The target was 8-oxo-dGTP diphosphatase from a Rhodospirillaceae bacterium.

Target sequence: MRSQVTVGAVALFDRSHRVLVAQRPSDGSMPDVWEFPGGKQRVGEDIRSTACRETREELGIRIGEQKLCPFDVVQHSYETFDLVLHLFICSEWEGLLVPMVHNRLRWVPLRQLFSYRMPPADGPLVEKLVLAFGDT

Starting minibinder sequence: MREELERVARRVFDRNRDVFRGNPLAAGLSDDELFEMFDAVVASLDGRERLRFFQGFARGDVMDEMRRRYREVRRRQ

Here is the predicted structure of the unmutated complex.
């Protein structure tokens, strides 16, 4: 039986209709790859709470759980585990963004995301975000 | 393109169905009827408007916004 890892992640949108991506550390897994910020769900934790906790830990901001809109859930099979990635969208938070664990943060217009190297699970989400929100 | 957007709309609707079900204004409408309205509104918007509309799930006003915008959609047909 393969283990399952559930991740809660957030596509944050700014007032200019750009989305935040965060570059993974150079010395970890998938080094220098760009991702939607988020992380692993803890035992007994609601996935909205996961997304809020991870963005607070990684970015220093506070997002009320009610400000998250479920967008999509994607699955990806790795060699030893299955990933279930929940993506929320959000345009409201408190505090200033600080890259607590990532190399860099960037606000990117949606159609420019295609030029960023992203994890396998995040790529299909980019396609859907562009489809849904990219025609301005 | 239209079919792809409809599939995105379906996934967003399905992930947020409980917001509609918890609204008294949805009580007389089936999930299929609610989705038909939702999809028609989604198709009528551009990307910025669509983002704001989807955020209505979080704000709690998506049912009211959908009804208002759907009237506009019907007037054009």
């Amino acid at each position: 039986m393969r283990s399952q890892v559930t991740v809660g992640a957030v596509a944050l949108f700014d007032r200019s209709h750009r989305v935040l991506v965060a570059q993974r550390p150079s010395d970890g897994s998938m080094p220098d790859v760009w991702e939607f910020p988020g992380g692993k769900q803890r035992v007994g934790e609601d996935i909205r709470s996961t997304a809020c906790r991870e963005t607070r830990e990684e970015l220093g901001i506070r997002i009320g759980e009610q400000k998250l809109c479920p967008f999509d859930v994607v699955q990806h099979s790795y060699e030893t585990f299955d990933l279930v990635l929940h993506l929320f969208i959000c345009s409201e938070w408190e505090g200033l963004l600080v890259p607590m664990v990532h190399n860099r943060l960037r606000w990117v217009p949606l159609r420019q995301l295609f030029s960023y190297r992203m994890p396998p699970a995040d790529g299909p989400l980019v396609e859907k975000l562009v489809l849904a929100f990219g025609d301005t | 393109m239209r079919e792809e957007l409809e599939r995105v709309a379906r996934r967003v609707f399905d992930r947020n169905r409980d917001v509609f079900r918890g609204n008294p204004l949805a009580a007389g409408l089936s999930d299929d009827e609610l989705f038909e309205m939702f999809d028609a509104v989604v198709a009528s918007l551009d990307g910025r408007e669509r983002l704001r509309f989807f955020q209505g799930f979080a704000r709690g006003d998506v049912m009211d916004e959908m009804r208002r915008r759907y009237r506009e959609v019907r007037r054009r047909q």

All structures and binding changes described here were computed predictions rather than measurements.

For the binder mutant Arg15Gln/Arg48Leu, predicted binding was sharply down from the starting design. Gln15 touched target Pro70 instead of Val73, while Leu48 kept arginine's contact with target His17 but not Thr136. The binder also lost contacts with target Leu131 and a backbone hydrogen bond to Asp135. Neither mutation could be blamed individually.

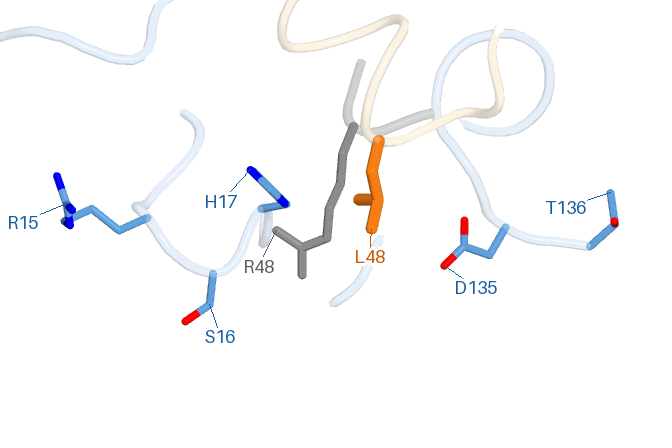
Arg48Leu, with the old side chain gray, the new one orange, and target residues including His17, Asp135 and Thr136 blue. Here and below, any dashes link polar atoms that lie close in one sampled model; the text follows the consensus of the predictions, so the two can differ.

With Arg48Trp, the binder's modelled hold on the target loosened greatly. Tryptophan at this third-helix position still met target His17 but no longer Thr136, suggesting that aromatic bulk could not replace arginine's flexible reach or positive charge.

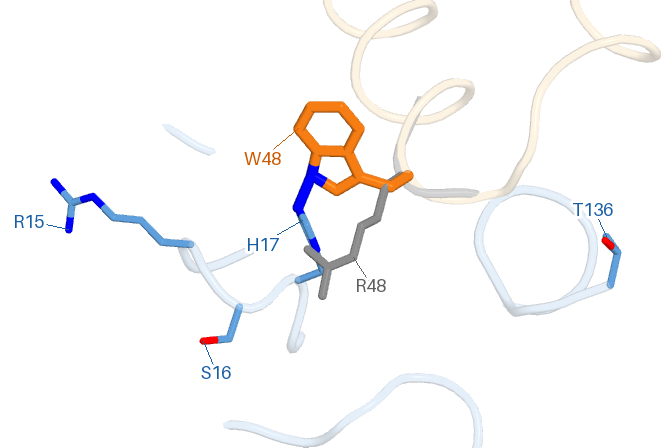
Arg48Trp beside target His17 and Thr136.

Next came Glu4Ala/Arg48Ala, which was predicted to hurt binding. Ala4, in the binder's first helix, retained the contact with target Leu131. Ala48 only grazed target His17, Phe133, Asp135 and Thr136, a possible cost that this pair did not isolate.

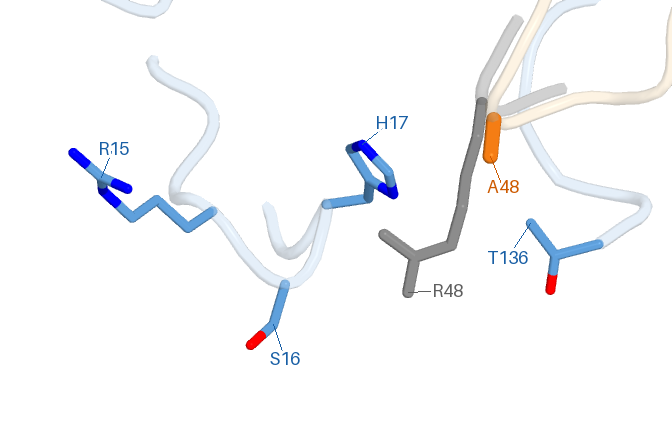
Arg48Ala beside target His17 and Thr136.

Arg50Glu was expected to weaken the complex severely. Binder Arg50 had rested against target Ala132 and Phe133, hydrogen-bonded to the Ala132 backbone and formed a salt bridge with Asp135. The mutant could not be placed reliably, plausibly because glutamate cannot donate that hydrogen bond and would repel the aspartate.

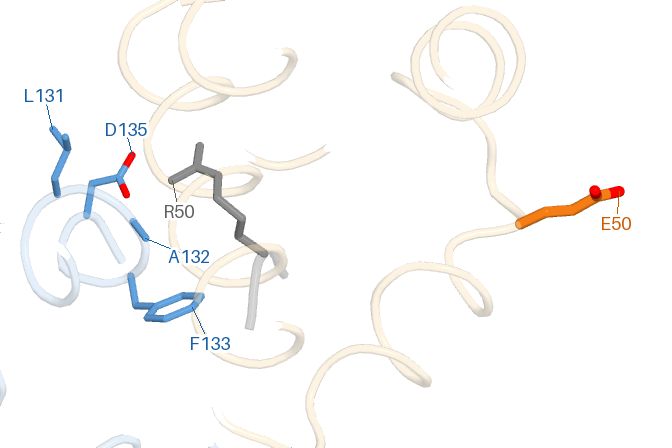
Arg50Glu, overlaid on the earlier design's pose, near target Ala132, Phe133 and Asp135.

Asp46Ser/Arg50Lys yielded a binder predicted to grip far less firmly than the best design so far, still the starting sequence. Binder Asp46, in a loop, had only brushed target Asp135 and Thr136. No dependable arrangement emerged although lysine preserved the charge at position 50. Arginine's branched hydrogen-bonding group may have mattered, but so may the loop mutation.

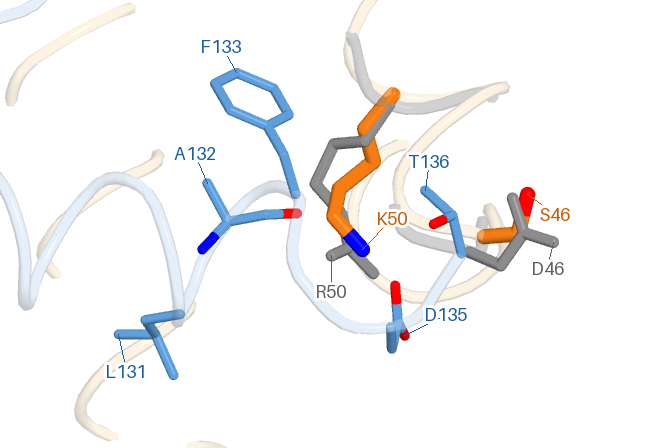
Asp46Ser/Arg50Lys near target Ala132, Phe133, Asp135 and Thr136.

When Arg48Gly was tried, computed binding dropped steeply. Arginine's packing against target His17 and Thr136 dwindled to marginal contact, and a new contact between binder Arg15 and target Pro70 did not compensate. Glycine may also have destabilized the helix.

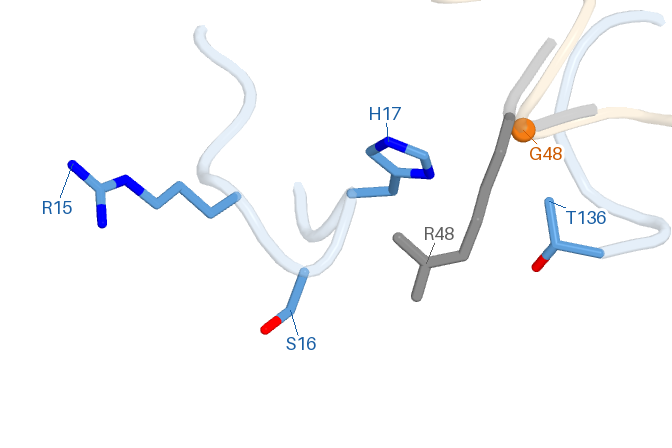
Arg48Gly beside target His17 and Thr136.

The prediction for Asp46Gly/Arg50His put binding far down, and the binder's position became uncertain. Histidine, shorter than arginine and mostly neutral, probably could not bridge to target Asp135, although a more flexible binder loop could have contributed.

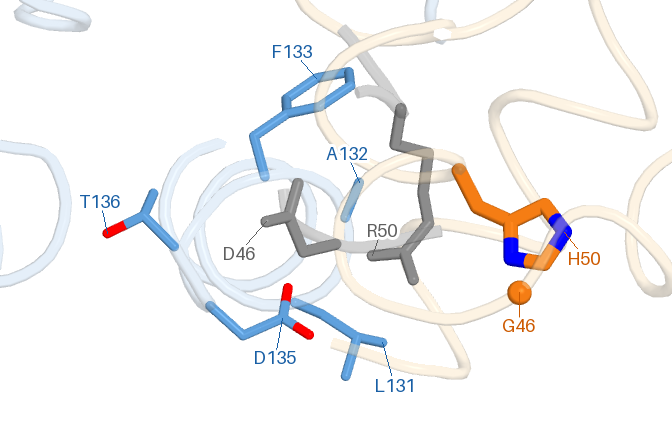
Asp46Gly/Arg50His, overlaid on the earlier design's pose, near target Ala132, Phe133 and Asp135.

With Arg48Ala alone, the predicted hold loosened greatly. Ala48 touched target Thr136 but not His17, binder Gly47 lost its backbone-to-backbone bond with target Asp135, and binder Val8 left target Leu131. The milder loss for Glu4Ala/Arg48Ala suggested that removing Glu4 had offset some damage.

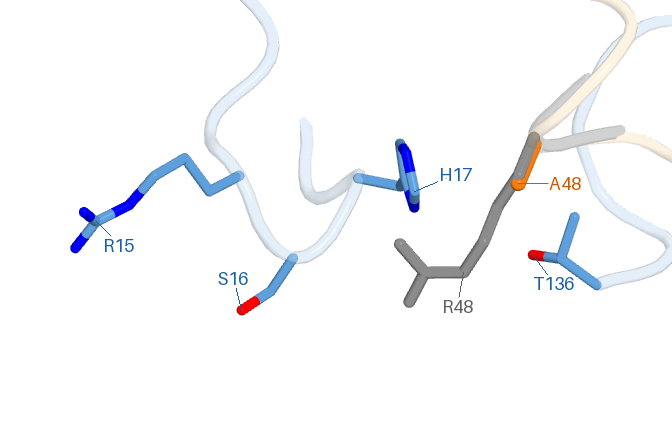
Arg48Ala near target Ser16, His17 and Thr136.

The next mutant, Arg50Trp/Phe54Tyr, was predicted to hurt binding badly and gave no trustworthy placement. Tryptophan could not reproduce the salt bridge to target Asp135, while tyrosine added a polar hydroxyl where binder Phe54 had met the hydrophobic target residues Ile89 and Phe133. Either could have been responsible.

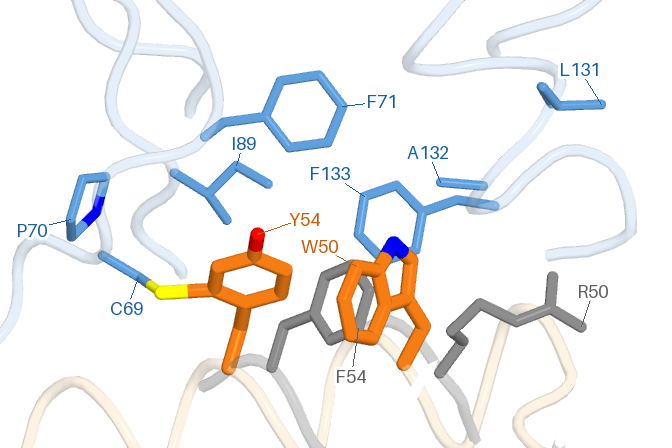
Arg50Trp/Phe54Tyr near target Phe71, Ile89, Ala132 and Phe133.

Val8Ser was expected to weaken the complex. Valine in the first helix had nestled among target Phe71, Lys128 and Leu131, whereas serine merely skimmed Phe71 and Ala132. A small polar side chain apparently filled this largely nonpolar site poorly.

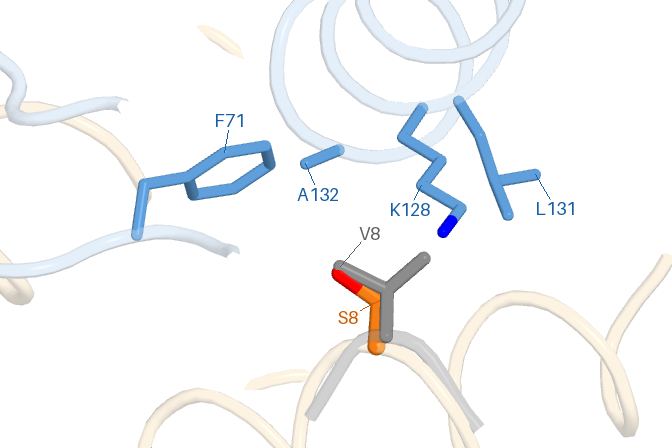
Val8Ser among target Phe71, Lys128, Leu131 and Ala132.

Val12Tyr produced a binder with a much weaker modelled grip than the best design so far. Tyrosine kept the contact with target Phe71 and hydrogen-bonded to the Pro70 backbone. However, binder Asn16 lost its own bond to that backbone, and binder Val8 and Arg15 parted from target Phe71 and Val73, respectively. Despite some new contacts elsewhere, the large ring seemed to disrupt the first helix's fit.

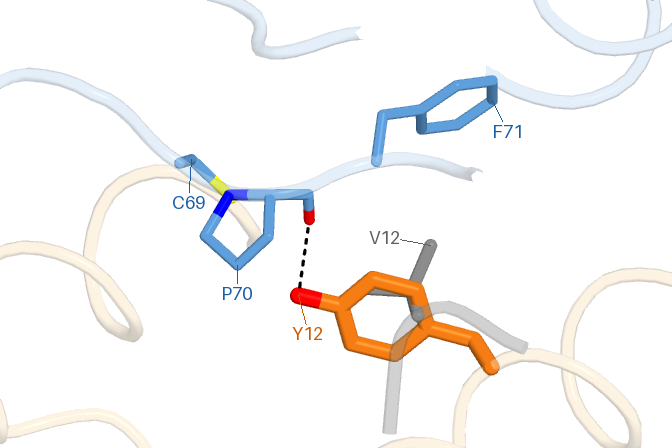
Val12Tyr beside target Cys69, Pro70 and Phe71.

When Glu4Arg/Arg15Gln was tried, computed binding rose. Arg4 still touched target Leu131. Gln15 exchanged target Val73 for contacts with Pro70 and Asp72 and a hydrogen bond to the Phe71 backbone, while binder Gln55 gained a bond to target Ser91, as it had in several poorer mutants. An amide suits exposed strand backbone, but removing Glu4 may also have helped. Both mutations were carried forward.

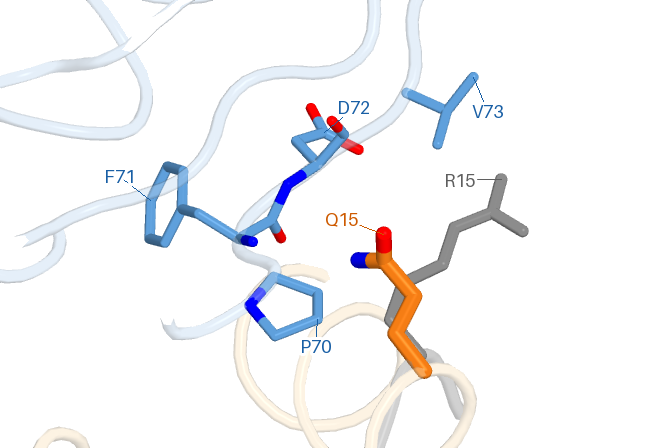
Arg15Gln along target Pro70, Phe71, Asp72 and Val73.

For Gln55Met, added to that design, predicted binding was up. This third-helix position traded its hydrogen bond to target Ser91 for packing against Cys69, Ile89 and Cys90. A flexible, nonpolar side chain probably suited this hydrophobic strand surface better than an amide did. Met55 joined the best design so far.

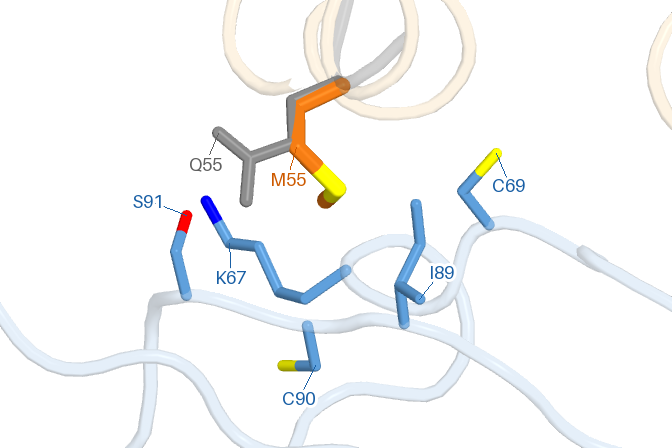
Gln55Met beside target Cys69, Ile89, Cys90 and Ser91.

With Arg4Ser, the modelled hold was essentially unchanged. Serine scarcely reached target Leu131, binder Gln15 left target Asp72, and binder Arg11 lost its bond to the target Val73 backbone while gaining contact with Lys128. Arginine thus appeared dispensable at position 4, but the mutation was not retained.

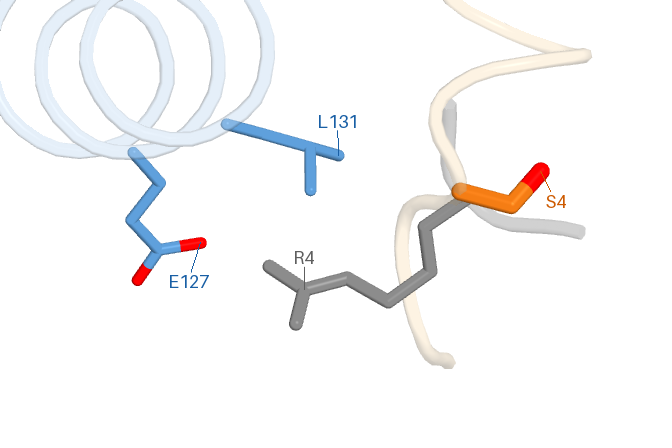
Arg4Ser near target Glu127 and Leu131.

Gln15Tyr/Arg50Ile followed and was predicted to hurt binding severely. The binder adopted a different pose, with Tyr15 against target Pro99 and Leu105 and hydrogen-bonded to Leu105 and Trp107, while Ile50 found no consistent partner. Losing the Arg50 anchor may have allowed the shift, although the two mutations were not separated.

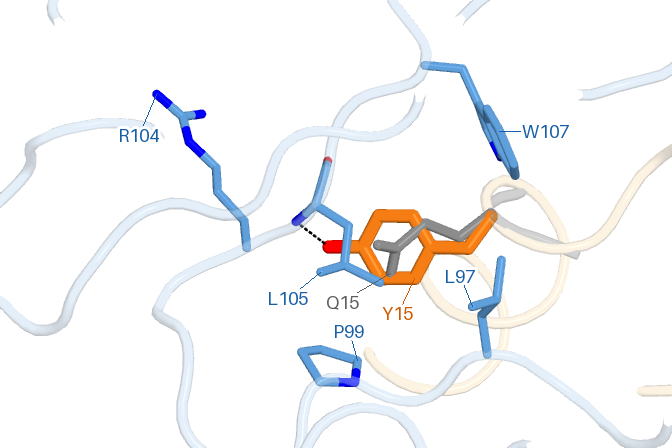
Gln15Tyr, with the old binder overlaid on the new pose, near target Pro99, Leu105 and Trp107.

Gln15Arg/Leu51Phe was expected to leave the complex about as strong as before. Binder Arg15 returned to target Val73, giving up glutamine's bond to the Phe71 backbone. Phe51 kept leucine's contacts with target Phe13, His17 and Phe133 and added Ile89 and Ser91, but binder Phe54 lost target Ile89 and binder Met1 lost target Leu131. The mutations may have been neutral or offsetting, and neither was kept.

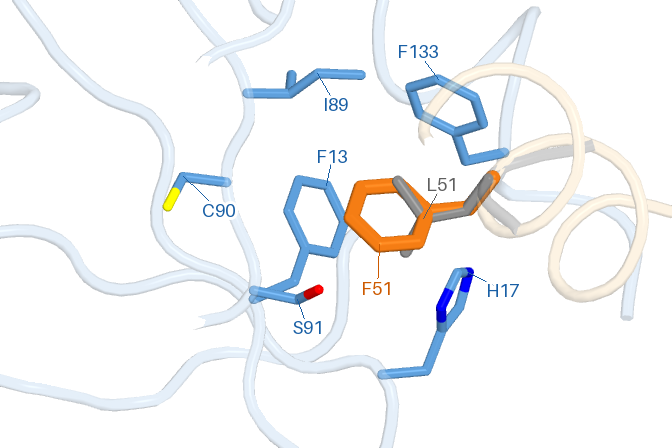
Leu51Phe among target Phe13, His17, Ile89, Ser91 and Phe133.

Val8Ile/Gln15Tyr yielded a binder predicted to grip far less firmly than the best design so far. Ile8 added contacts with target Leu131 and Ala132, and Tyr15 lay along target Pro70 to Val73 without glutamine's hydrogen bond. In the third helix, the Arg50 salt bridge and a Gly47 backbone bond to target Asp135 disappeared, as did the Arg48 contact with target Thr136. Extra bulk on one helix may have unseated the other.

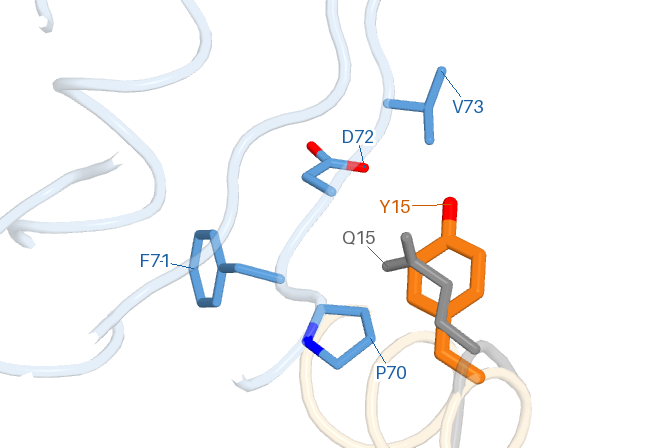
Gln15Tyr along target Pro70, Phe71, Asp72 and Val73.

When Gly47Asn/Leu51Ala was tried, computed binding fell steeply, and no reliable complex emerged. Binder Gly47 had hydrogen-bonded through its backbone to target Asp135, a close approach that asparagine might obstruct. Alanine was probably too small to replace Leu51 among target Phe13, His17 and Phe133. Their separate effects remained unknown.

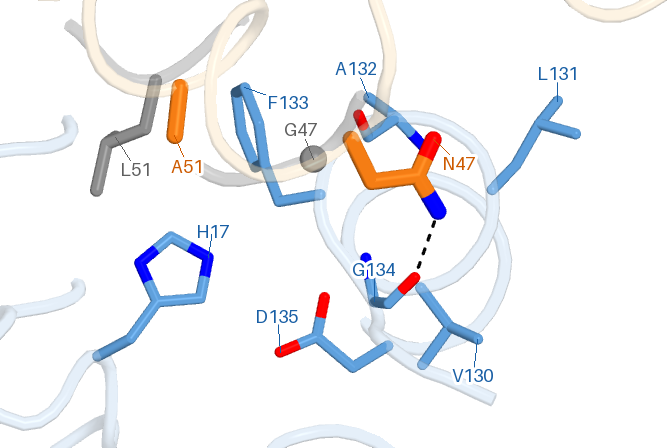
Gly47Asn/Leu51Ala near target His17, Phe133 and Asp135.

The best design overall carried Glu4Arg/Arg15Gln/Gln55Met. It was predicted to bind far better than the starting design, with a confidently modelled interface.

Final sequence: MRERLERVARRVFDQNRDVFRGNPLAAGLSDDELFEMFDAVVASLDGRERLRFFMGFARGDVMDEMRRRYREVRRRQ

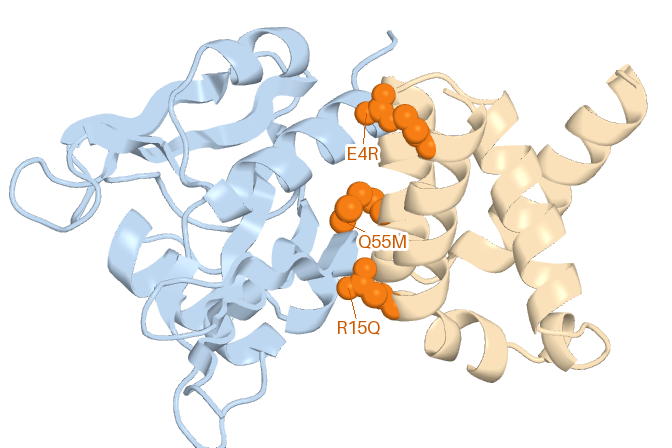
The final complex, with the target pale blue, the binder pale orange and the side chains of Glu4Arg/Arg15Gln/Gln55Met as orange spheres.

The predictions favored a binder whose third helix held the target's C-terminal end through the Gly47 backbone and two arginines, Arg48 against target His17 and Thr136, and Arg50 paired with target Asp135. Beside these, they favored hydrophobic side chains at binder positions 51, 54 and 55 over target Phe13, Cys69, Ile89 and Phe133, with Met55 the only gain from a single mutation. On the first helix, the preferred arrangement placed compact valines at positions 8 and 12 against target Phe71, and the amides of Gln15 and Asn16 along the target backbone. Binder Arg11 paired with target Asp72, although neither Arg11 nor Asn16 was varied and the benefit of Gln15 was not isolated. Position 4 accepted arginine or serine.

The predictions argued against replacing binder Arg48 or Arg50, putting a small polar residue at position 8, or crowding the first helix with larger side chains, even when these added local contacts.